Engineer: The target is the bacterial type I-E CRISPR-associated protein Cas5/CasD: MPTNNSVLALYLDGPMQAWGYQSRFNRRTSLSYPTKSGVLGILCAALGVPKSDVNALGELAALKMEVLSLHLSSRWIDYHTVGGGYEPGSQNIPRIASGSRAKDAAITFREYLSDAKFGVLLRGDNNLLERCDSALRNPKWGLWLGRKACIPASPIAQGVFVRRKEAIDHLKQISNGEIQRCITDVENFEQGTDTLPDLPLNFDTREFSMRRVCVEDLPNGDS

The starting design is a 91-residue minibinder: GLEEILKIIKEKAKEMGKIYKRISEILKELYNPKDKENLEKELKELKKKYRKLLEDIRKLGGYKSVEIELTYDPKTNEVEPSVTIGEYKSY

Modelled complex:
Amino acid sequence: MPTNNSVLALYLDGPMQAWGYQSRFNRRTSLSYPTKSGVLGILCAALGVPKSDVNALGELAALKMEVLSLHLSSRWIDYHTVGGGYEPGSQNIPRIASGSRAKDAAITFREYLSDAKFGVLLRGDNNLLERCDSALRNPKWGLWLGRKACIPASPIAQGVFVRRKEAIDHLKQISNGEIQRCITDVENFEQGTDTLPDLPLNFDTREFSMRRVCVEDLPNGDS
Amino acid sequence: GLEEILKIIKEKAKEMGKIYKRISEILKELYNPKDKENLEKELKELKKKYRKLLEDIRKLGGYKSVEIELTYDPKTNEVEPSVTIGEYKSY
Repeated sequence: MPTNNSVLALYLDGPMQAWGYQSRFNRRTSLSYPTKSGVLGILCAALGVPKSDVNALGELAALKMEVLSLHLSSRWIDYHTVGGGYEPGSQNIPRIASGSRAKDAAITFREYLSDAKFGVLLRGDNNLLERCDSALRNPKWGLWLGRKACIPASPIAQGVFVRRKEAIDHLKQISNGEIQRCITDVENFEQGTDTLPDLPLNFDTREFSMRRVCVEDLPNGDS
Repeated sequence: GLEEILKIIKEKAKEMGKIYKRISEILKELYNPKDKENLEKELKELKKKYRKLLEDIRKLGGYKSVEIELTYDPKTNEVEPSVTIGEYKSY
């Protein structure tokens, strides 16, 4: 009885990507892979789901997500510092435009992934997968790979596949790459390696919960 | 001066918005293309232009960090750039 192995495949390819799960005040960091909040944000934008529609978001959040790193990227960091406060052990306190040092400083991080390529596999209600695939092909709102300057460079929607292996073979083919890292949802805390605050509950109020994942490096690729 | 540099950055950000709009159209058409090869060639050129605009903006910012955000308005089918300037740049 199983379309339970069906997956919606997404392809996240662009010159810049930024996957922050906490963009609060002075922190604009990026994980080295897509967040669930980032992916669900893309789906919401495509479907036209408003930030306040917590029911629609809840349906999307029930999808299980697997991320495949198909081309590892270099990373660059943009520090924005005004005055004193900085990361512990920092020896370089930037000067402000006037040339003086501010007495109280805030440190911000703006990280971007350069030329990264990811596959994303989504599992769940098959009707929802098909709606997401269709919406991504004719999106209601703008689509971004994180921050609103991180444009996609390839079609994001890649279709609903009957089997995970078919989706993976397709993603390897279009990226001309191998799987170098896999990030998967886990049910048991002890099966995971990382806990991410990237499960969105409400985009309007910026409420998130924790998601437990297993990050697995595959240095020789996965066949 | 600073006002003139900001004007140039805003003009480049506006061009980024136009590029994003055209890339979005190409990506939509690539799902069922009439001329896939020409669309992919145009996409490659637009991606190159977008990277150059980002590089130019970073150079114009000097010691300041410059952040660009593009917002799509479906009512007008227009892309609006937003420019934010900070005091320092990446290492």

How does it sit?

Analyst: Every structure and binding effect here is computed, not measured. The binder's Tyr20, Leu27, Leu30 and Tyr31 in helix 1, with Tyr50 in helix 2, cover a largely nonpolar target stretch from Ile151 to Ala157. Binder Arg51 pairs with target Asp115, and the binder's first strand runs past target Arg110, Lys148 and Trp144.

Engineer: Does binding get worse or better with Leu27 to Glu?

Analyst: Far worse, by prediction. Leu27 rests against target Pro152, Ala153, Ser154 and Pro155, whereas the Glu design has no reliable placement. Burying a charge on that surface is probably too costly.

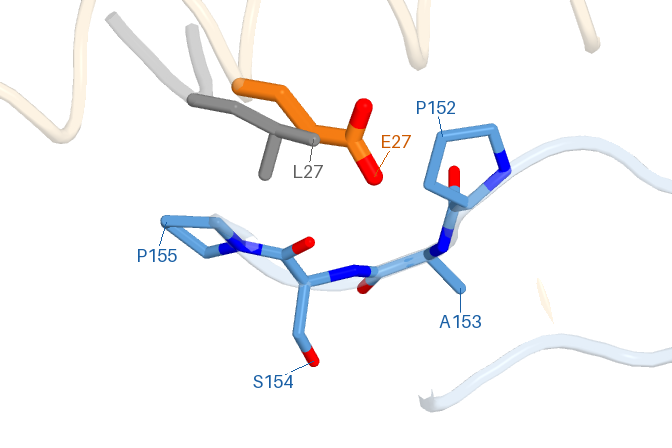
Leu27 to Glu beside target Pro152 through Pro155, with the old side chain gray, the new one orange and target residues blue. These views use one predicted model apiece and draw its polar contacts as dashes; the discussion ignores those that don't recur across predictions.

Engineer: Does Glu40 to Lys cost us anything?

Analyst: No, predicted binding holds. The pose shifts, but neither side chain at this helix 2 position keeps contact with the target, which may explain the tolerance. The starting design remains our reference.

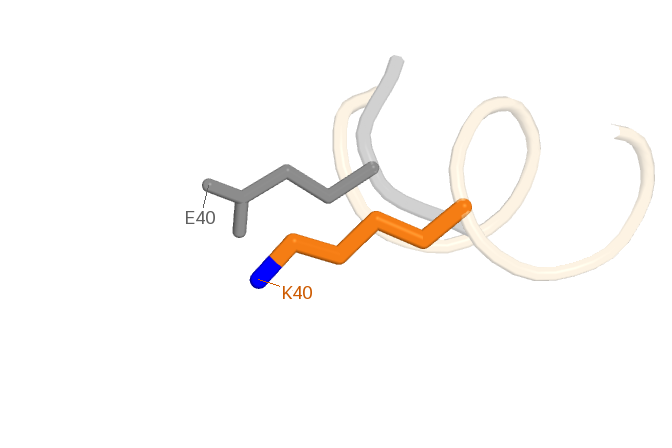
Glu40 to Lys, with no target residue close enough to draw.

Engineer: Is the Tyr50 to Asp design a stronger binder?

Analyst: No, it is predicted to be much weaker. Tyr50 lies against target Ile151 and hydrogen-bonds to the backbone of target Ala149. Asp only grazes target Pro15 and Ile151, and the binder shifts. A short, charged group seems a poor cover for this patch.

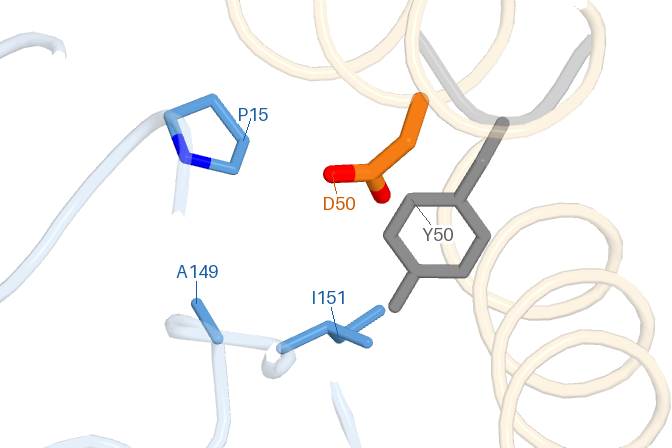
Tyr50 to Asp near target Pro15, Ala149 and Ile151.

Engineer: True or false: Tyr88 to Arg binds about as well as the reference?

Analyst: True, as modelled. This loop residue gives up its packing against target Thr81 and Pro94, and Arg finds no lasting partner in the shifted pose. Those contacts appear dispensable. We keep Tyr.

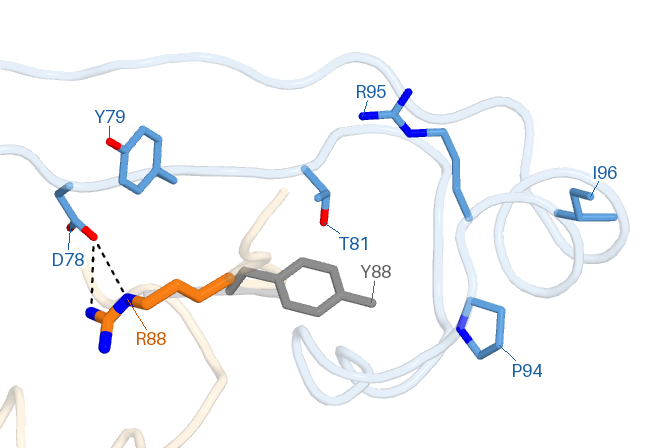
Tyr88 to Arg near target Thr81 and Pro94.

Engineer: What is the impact of combining Tyr20 to Pro, Glu69 to Gln and Tyr91 to Gly?

Analyst: Predicted binding strength falls sharply, and no dependable pose emerges. In the reference, Tyr20 hydrogen-bonds to the target's Leu143 backbone and touches its Trp144 and Ile151. Glu69 meets target Lys148, while Tyr91 has no steady partner. Proline could disrupt helix 1, but its effect isn't isolated.

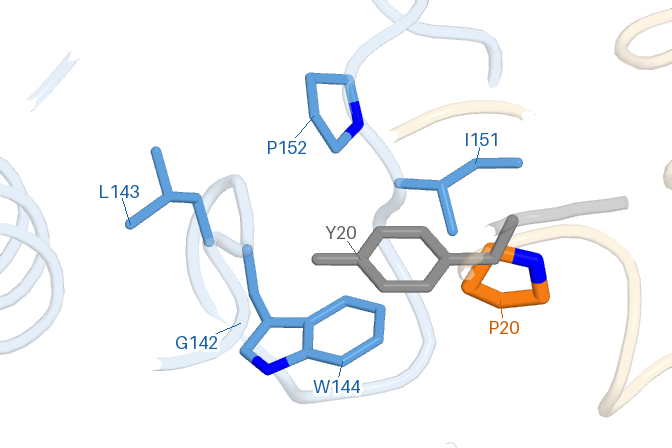
Tyr20 to Pro near target Leu143, Trp144 and Ile151.

Engineer: Is binding worse or better with Leu27 to Ile, Tyr50 to Phe and Tyr72 to Leu?

Analyst: Better, the predictions say. Ile27 retains target Ala153 through Pro155. Phe50 gives up the hydrogen bond but covers target Pro15 as well as Ile151. In the strand, Leu72 leaves target Trp141 and only brushes Gly142 and Trp144. The pose shifts, and binder Lys47 gains a salt bridge to target Asp13, while binder Leu43 reaches target Ala153. The helices may fit better, though no single substitution can take the credit. All three carry forward as the new reference.

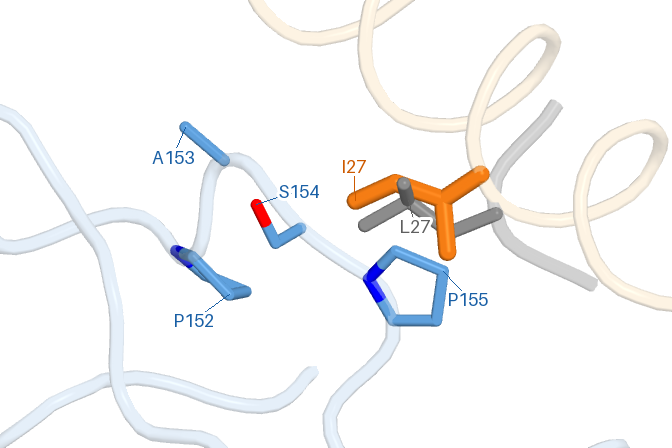
Leu27 to Ile beside target Pro152 through Pro155.

Engineer: Do Tyr31 to Asp, Lys64 to Arg and Ser65 to Glu cost us anything?

Analyst: Yes, predicted binding drops. Glu65 forms salt bridges with target Arg28 and Arg110, and Arg64's backbone bonds to target His80. But Asp31 loses the tyrosine's packing against target Arg137, Pro155 and Ala157, along with its hydrogen bonds to the target backbone. That loss plausibly outweighs the gains.

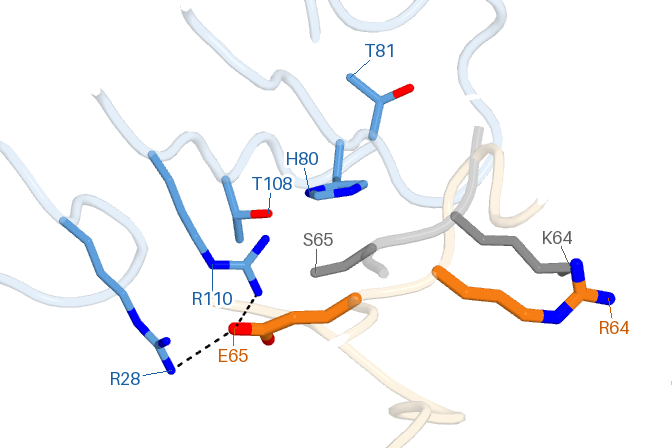
Ser65 to Glu and Lys64 to Arg near target Arg28, His80 and Arg110.

Engineer: Do Ile27 to Tyr, Tyr31 to Val and Glu69 to Asp make a stronger binder?

Analyst: No, a far weaker one is expected, with no trustworthy pose. Tyr27 may crowd the target around Pro155, Val31 lacks the ring that lay there, and Asp69 has less reach toward target Lys148. Their effects can't be separated.

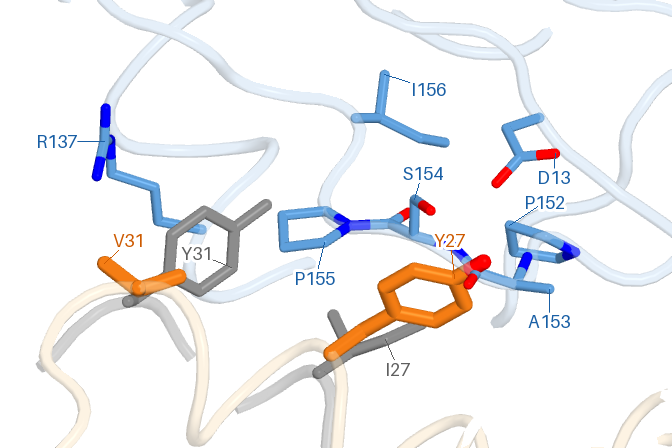
Ile27 to Tyr and Tyr31 to Val, laid onto the earlier pose near target Arg137, Ala153 and Pro155.

Engineer: Suppose I claim that Ile27 to Val, Val66 to Ile and Glu67 to Asp together match the reference.

Analyst: True, computed binding is about equal. Val27 keeps the same target partners, position 66 still makes only glancing contact, and Asp67 pairs with target Arg110 where Glu paired with target Arg28. Each substitution preserves its chemistry, which probably explains the tie. The reference stays.

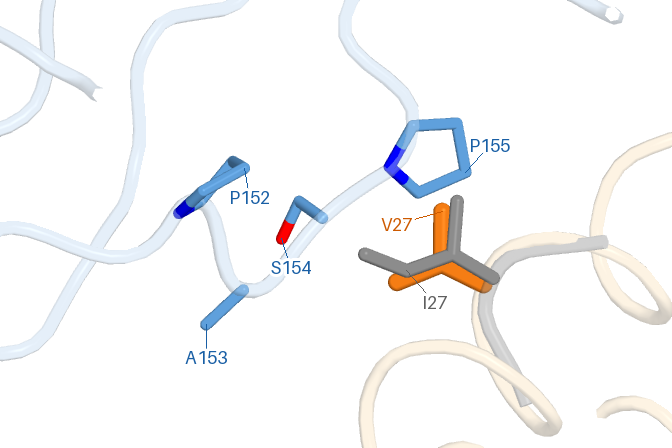
Ile27 to Val beside target Pro152 through Pro155.

Engineer: How does Phe50 to His affect binding strength?

Analyst: It decreases greatly in the prediction. His still touches target Pro15 and Ile151, so those contacts don't explain it. Taken with the Asp result, it suggests this patch prefers a larger, more hydrophobic side chain such as Phe or Tyr.

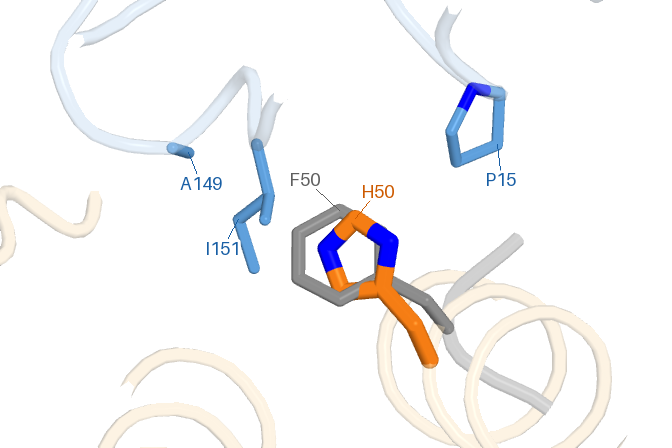
Phe50 to His near target Pro15, Ala149 and Ile151.

Engineer: Worse or better with Tyr31 to Gln, Leu72 to Asn and Tyr91 to Met?

Analyst: Much worse, as modelled. Gln31 holds target Arg137 but lets go of Pro155 through Ala157. Asn72 only skims target Trp144, and Met91 stays unengaged. Position 31 is my suspect, though this design doesn't single it out.

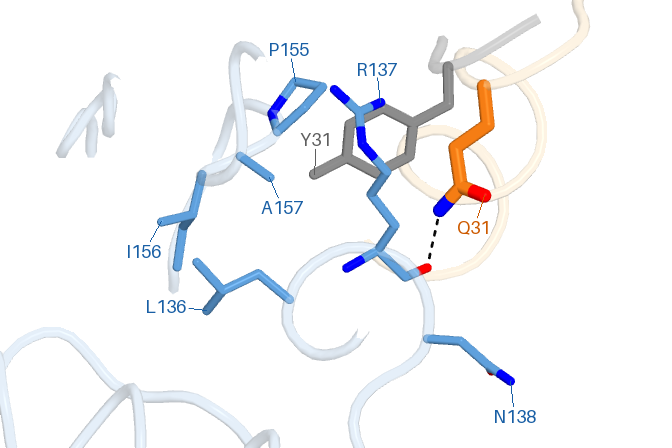
Tyr31 to Gln near target Arg137, Pro155 and Ala157.

Engineer: Is there a cost to Tyr31 to Arg alone?

Analyst: Yes, a large predicted loss. The pose shifts, and Arg31 touches only target Arg137, a like charge. This isolates position 31, and suggests that tyrosine's ring packing and bonds to the target's Ile156 and Ala157 backbone are hard to replace.

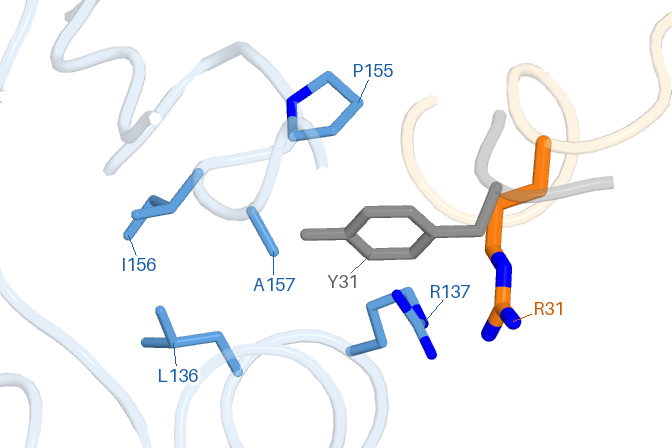
Tyr31 to Arg near target Arg137 and Pro155 through Ala157.

Engineer: Is the design with Lys47 to Glu, Arg51 to Tyr and Tyr91 to Arg stronger?

Analyst: No, it is expected to be far weaker. Helix 2 loses its salt bridges to target Asp13 and Asp115, and the binder moves. Tyr51 gains packing against target Pro15, Met16 and Ile151, plus hydrogen bonds to the target backbone, while Arg91 has no lasting contact. The new contacts apparently can't replace positive charge facing those aspartates.

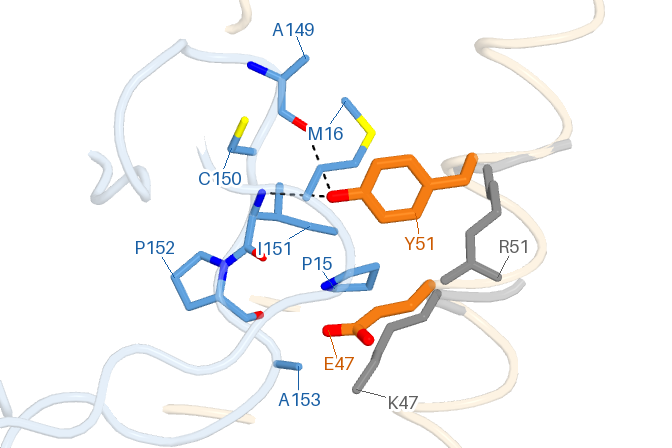
Arg51 to Tyr and Lys47 to Glu near target Pro15, Met16 and Ile151, with the old binder laid onto the new pose.

Engineer: True or false: Arg51 to Lys and the reference bind about equally?

Analyst: False; the design is predicted to bind better. Lys keeps the salt bridge to target Asp115, and adds a hydrogen bond to target Ser114 and packing against target Pro15. Elsewhere, binder Glu55 and Val66 gain hydrogen bonds to target Trp76 and Arg110, respectively. The smaller charged tip may simply fit better. This becomes the reference.

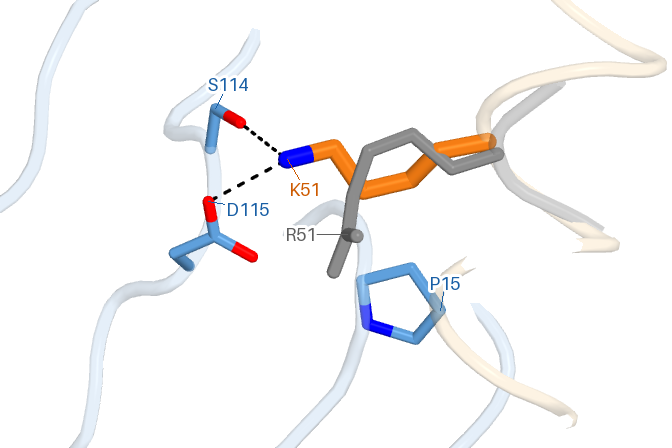
Arg51 to Lys near target Pro15, Ser114 and Asp115.

Engineer: What does Ile23 to Trp do to binding strength?

Analyst: The computed strength drops steeply. In helix 1, Ile23 touches target Ala153, and Trp also reaches target Pro15, Ile151 and Pro152. However, the pose shifts and binder Lys47 trades target Asp13 for Asp115. The bulky ring probably displaces a better arrangement.

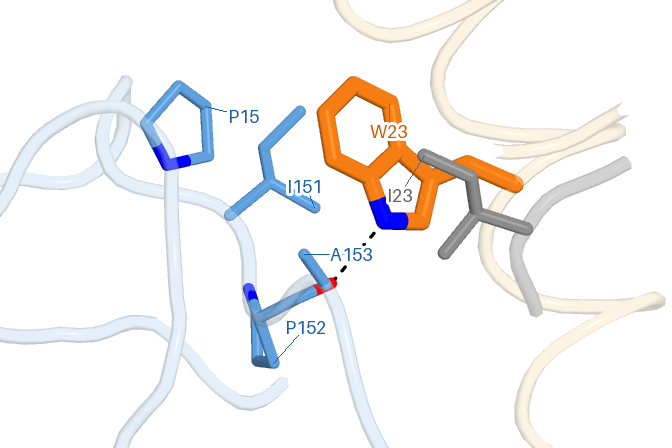
Ile23 to Trp near target Pro15 and Ile151 through Ala153.

Engineer: Does binding get worse or better with Leu30 to Tyr, Leu43 to Asp and Ser65 to Asn?

Analyst: Far worse, by prediction, and the binder can't be placed reliably. In the reference, Leu30 meets target Pro155, Leu43 meets target Ala153, and Ser65 bonds to target Arg110. Added bulk or charge on the nonpolar stretch could be responsible, but the cause is unresolved.

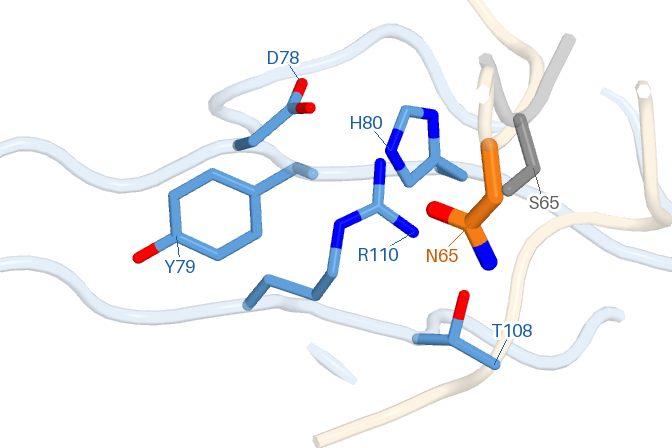
Ser65 to Asn, laid onto the earlier pose near target Asp78, His80 and Arg110.

Engineer: Does Glu55 to Phe cost any binding?

Analyst: No, it is expected to hold. Glu55 in helix 2 hydrogen-bonds to and rests against target Trp76, which Phe scarcely meets. Gains elsewhere, including a salt bridge from binder Arg58 to target Asp78, may compensate. We keep Glu.

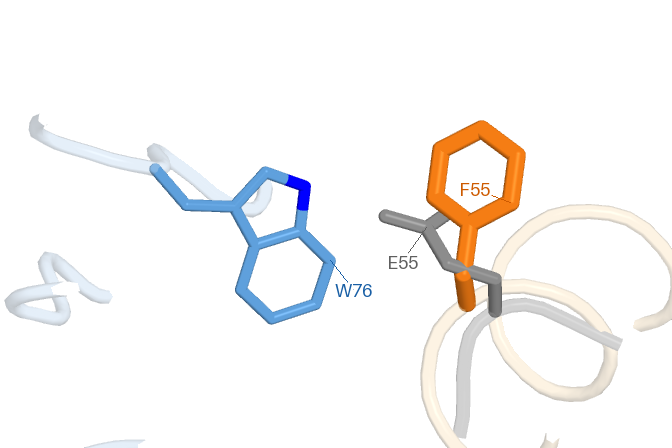
Glu55 to Phe beside target Trp76.

Engineer: Which design comes out best overall?

Analyst: The one carrying Leu27 to Ile, Tyr50 to Phe, Arg51 to Lys and Tyr72 to Leu. It is predicted to bind better than the start, with a confidently modelled interface: GLEEILKIIKEKAKEMGKIYKRISEIIKELYNPKDKENLEKELKELKKKFKKLLEDIRKLGGYKSVEIELTLDPKTNEVEPSVTIGEYKSY

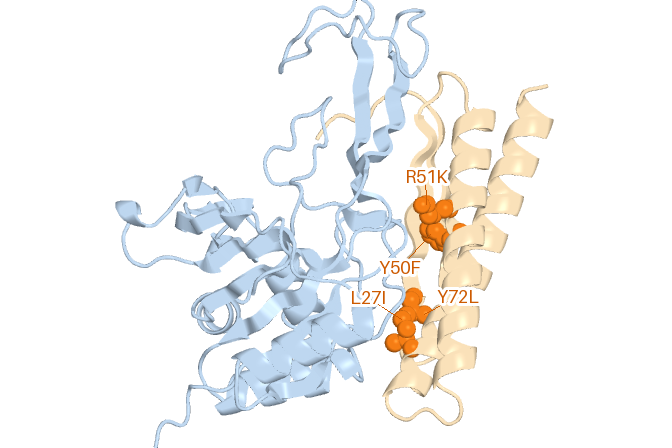
The whole final complex, with the target pale blue, the binder pale orange and side chains that differ from the start as orange spheres.

Engineer: So what does this target want from a binder?

Analyst: The predictions favor close-fitting nonpolar cover over the target's Pro15 and its stretch from Ile151 to Ala157. On the binder, that means a modest aliphatic side chain at 27, Tyr at 31 and Phe or Tyr at 50. They also favor positive charges facing target Asp13 and Asp115, with Lys at binder position 47 and Lys over Arg at 51. Keeping binder Tyr20, Leu30 and Leu43 looks prudent, though that evidence comes from combined substitutions. Positions 40, 55 and 88 appear more forgiving.

They argue against a negative charge at 27, Asp or His at 50, replacing Tyr31, and a bulky ring at 23, even when it adds contacts.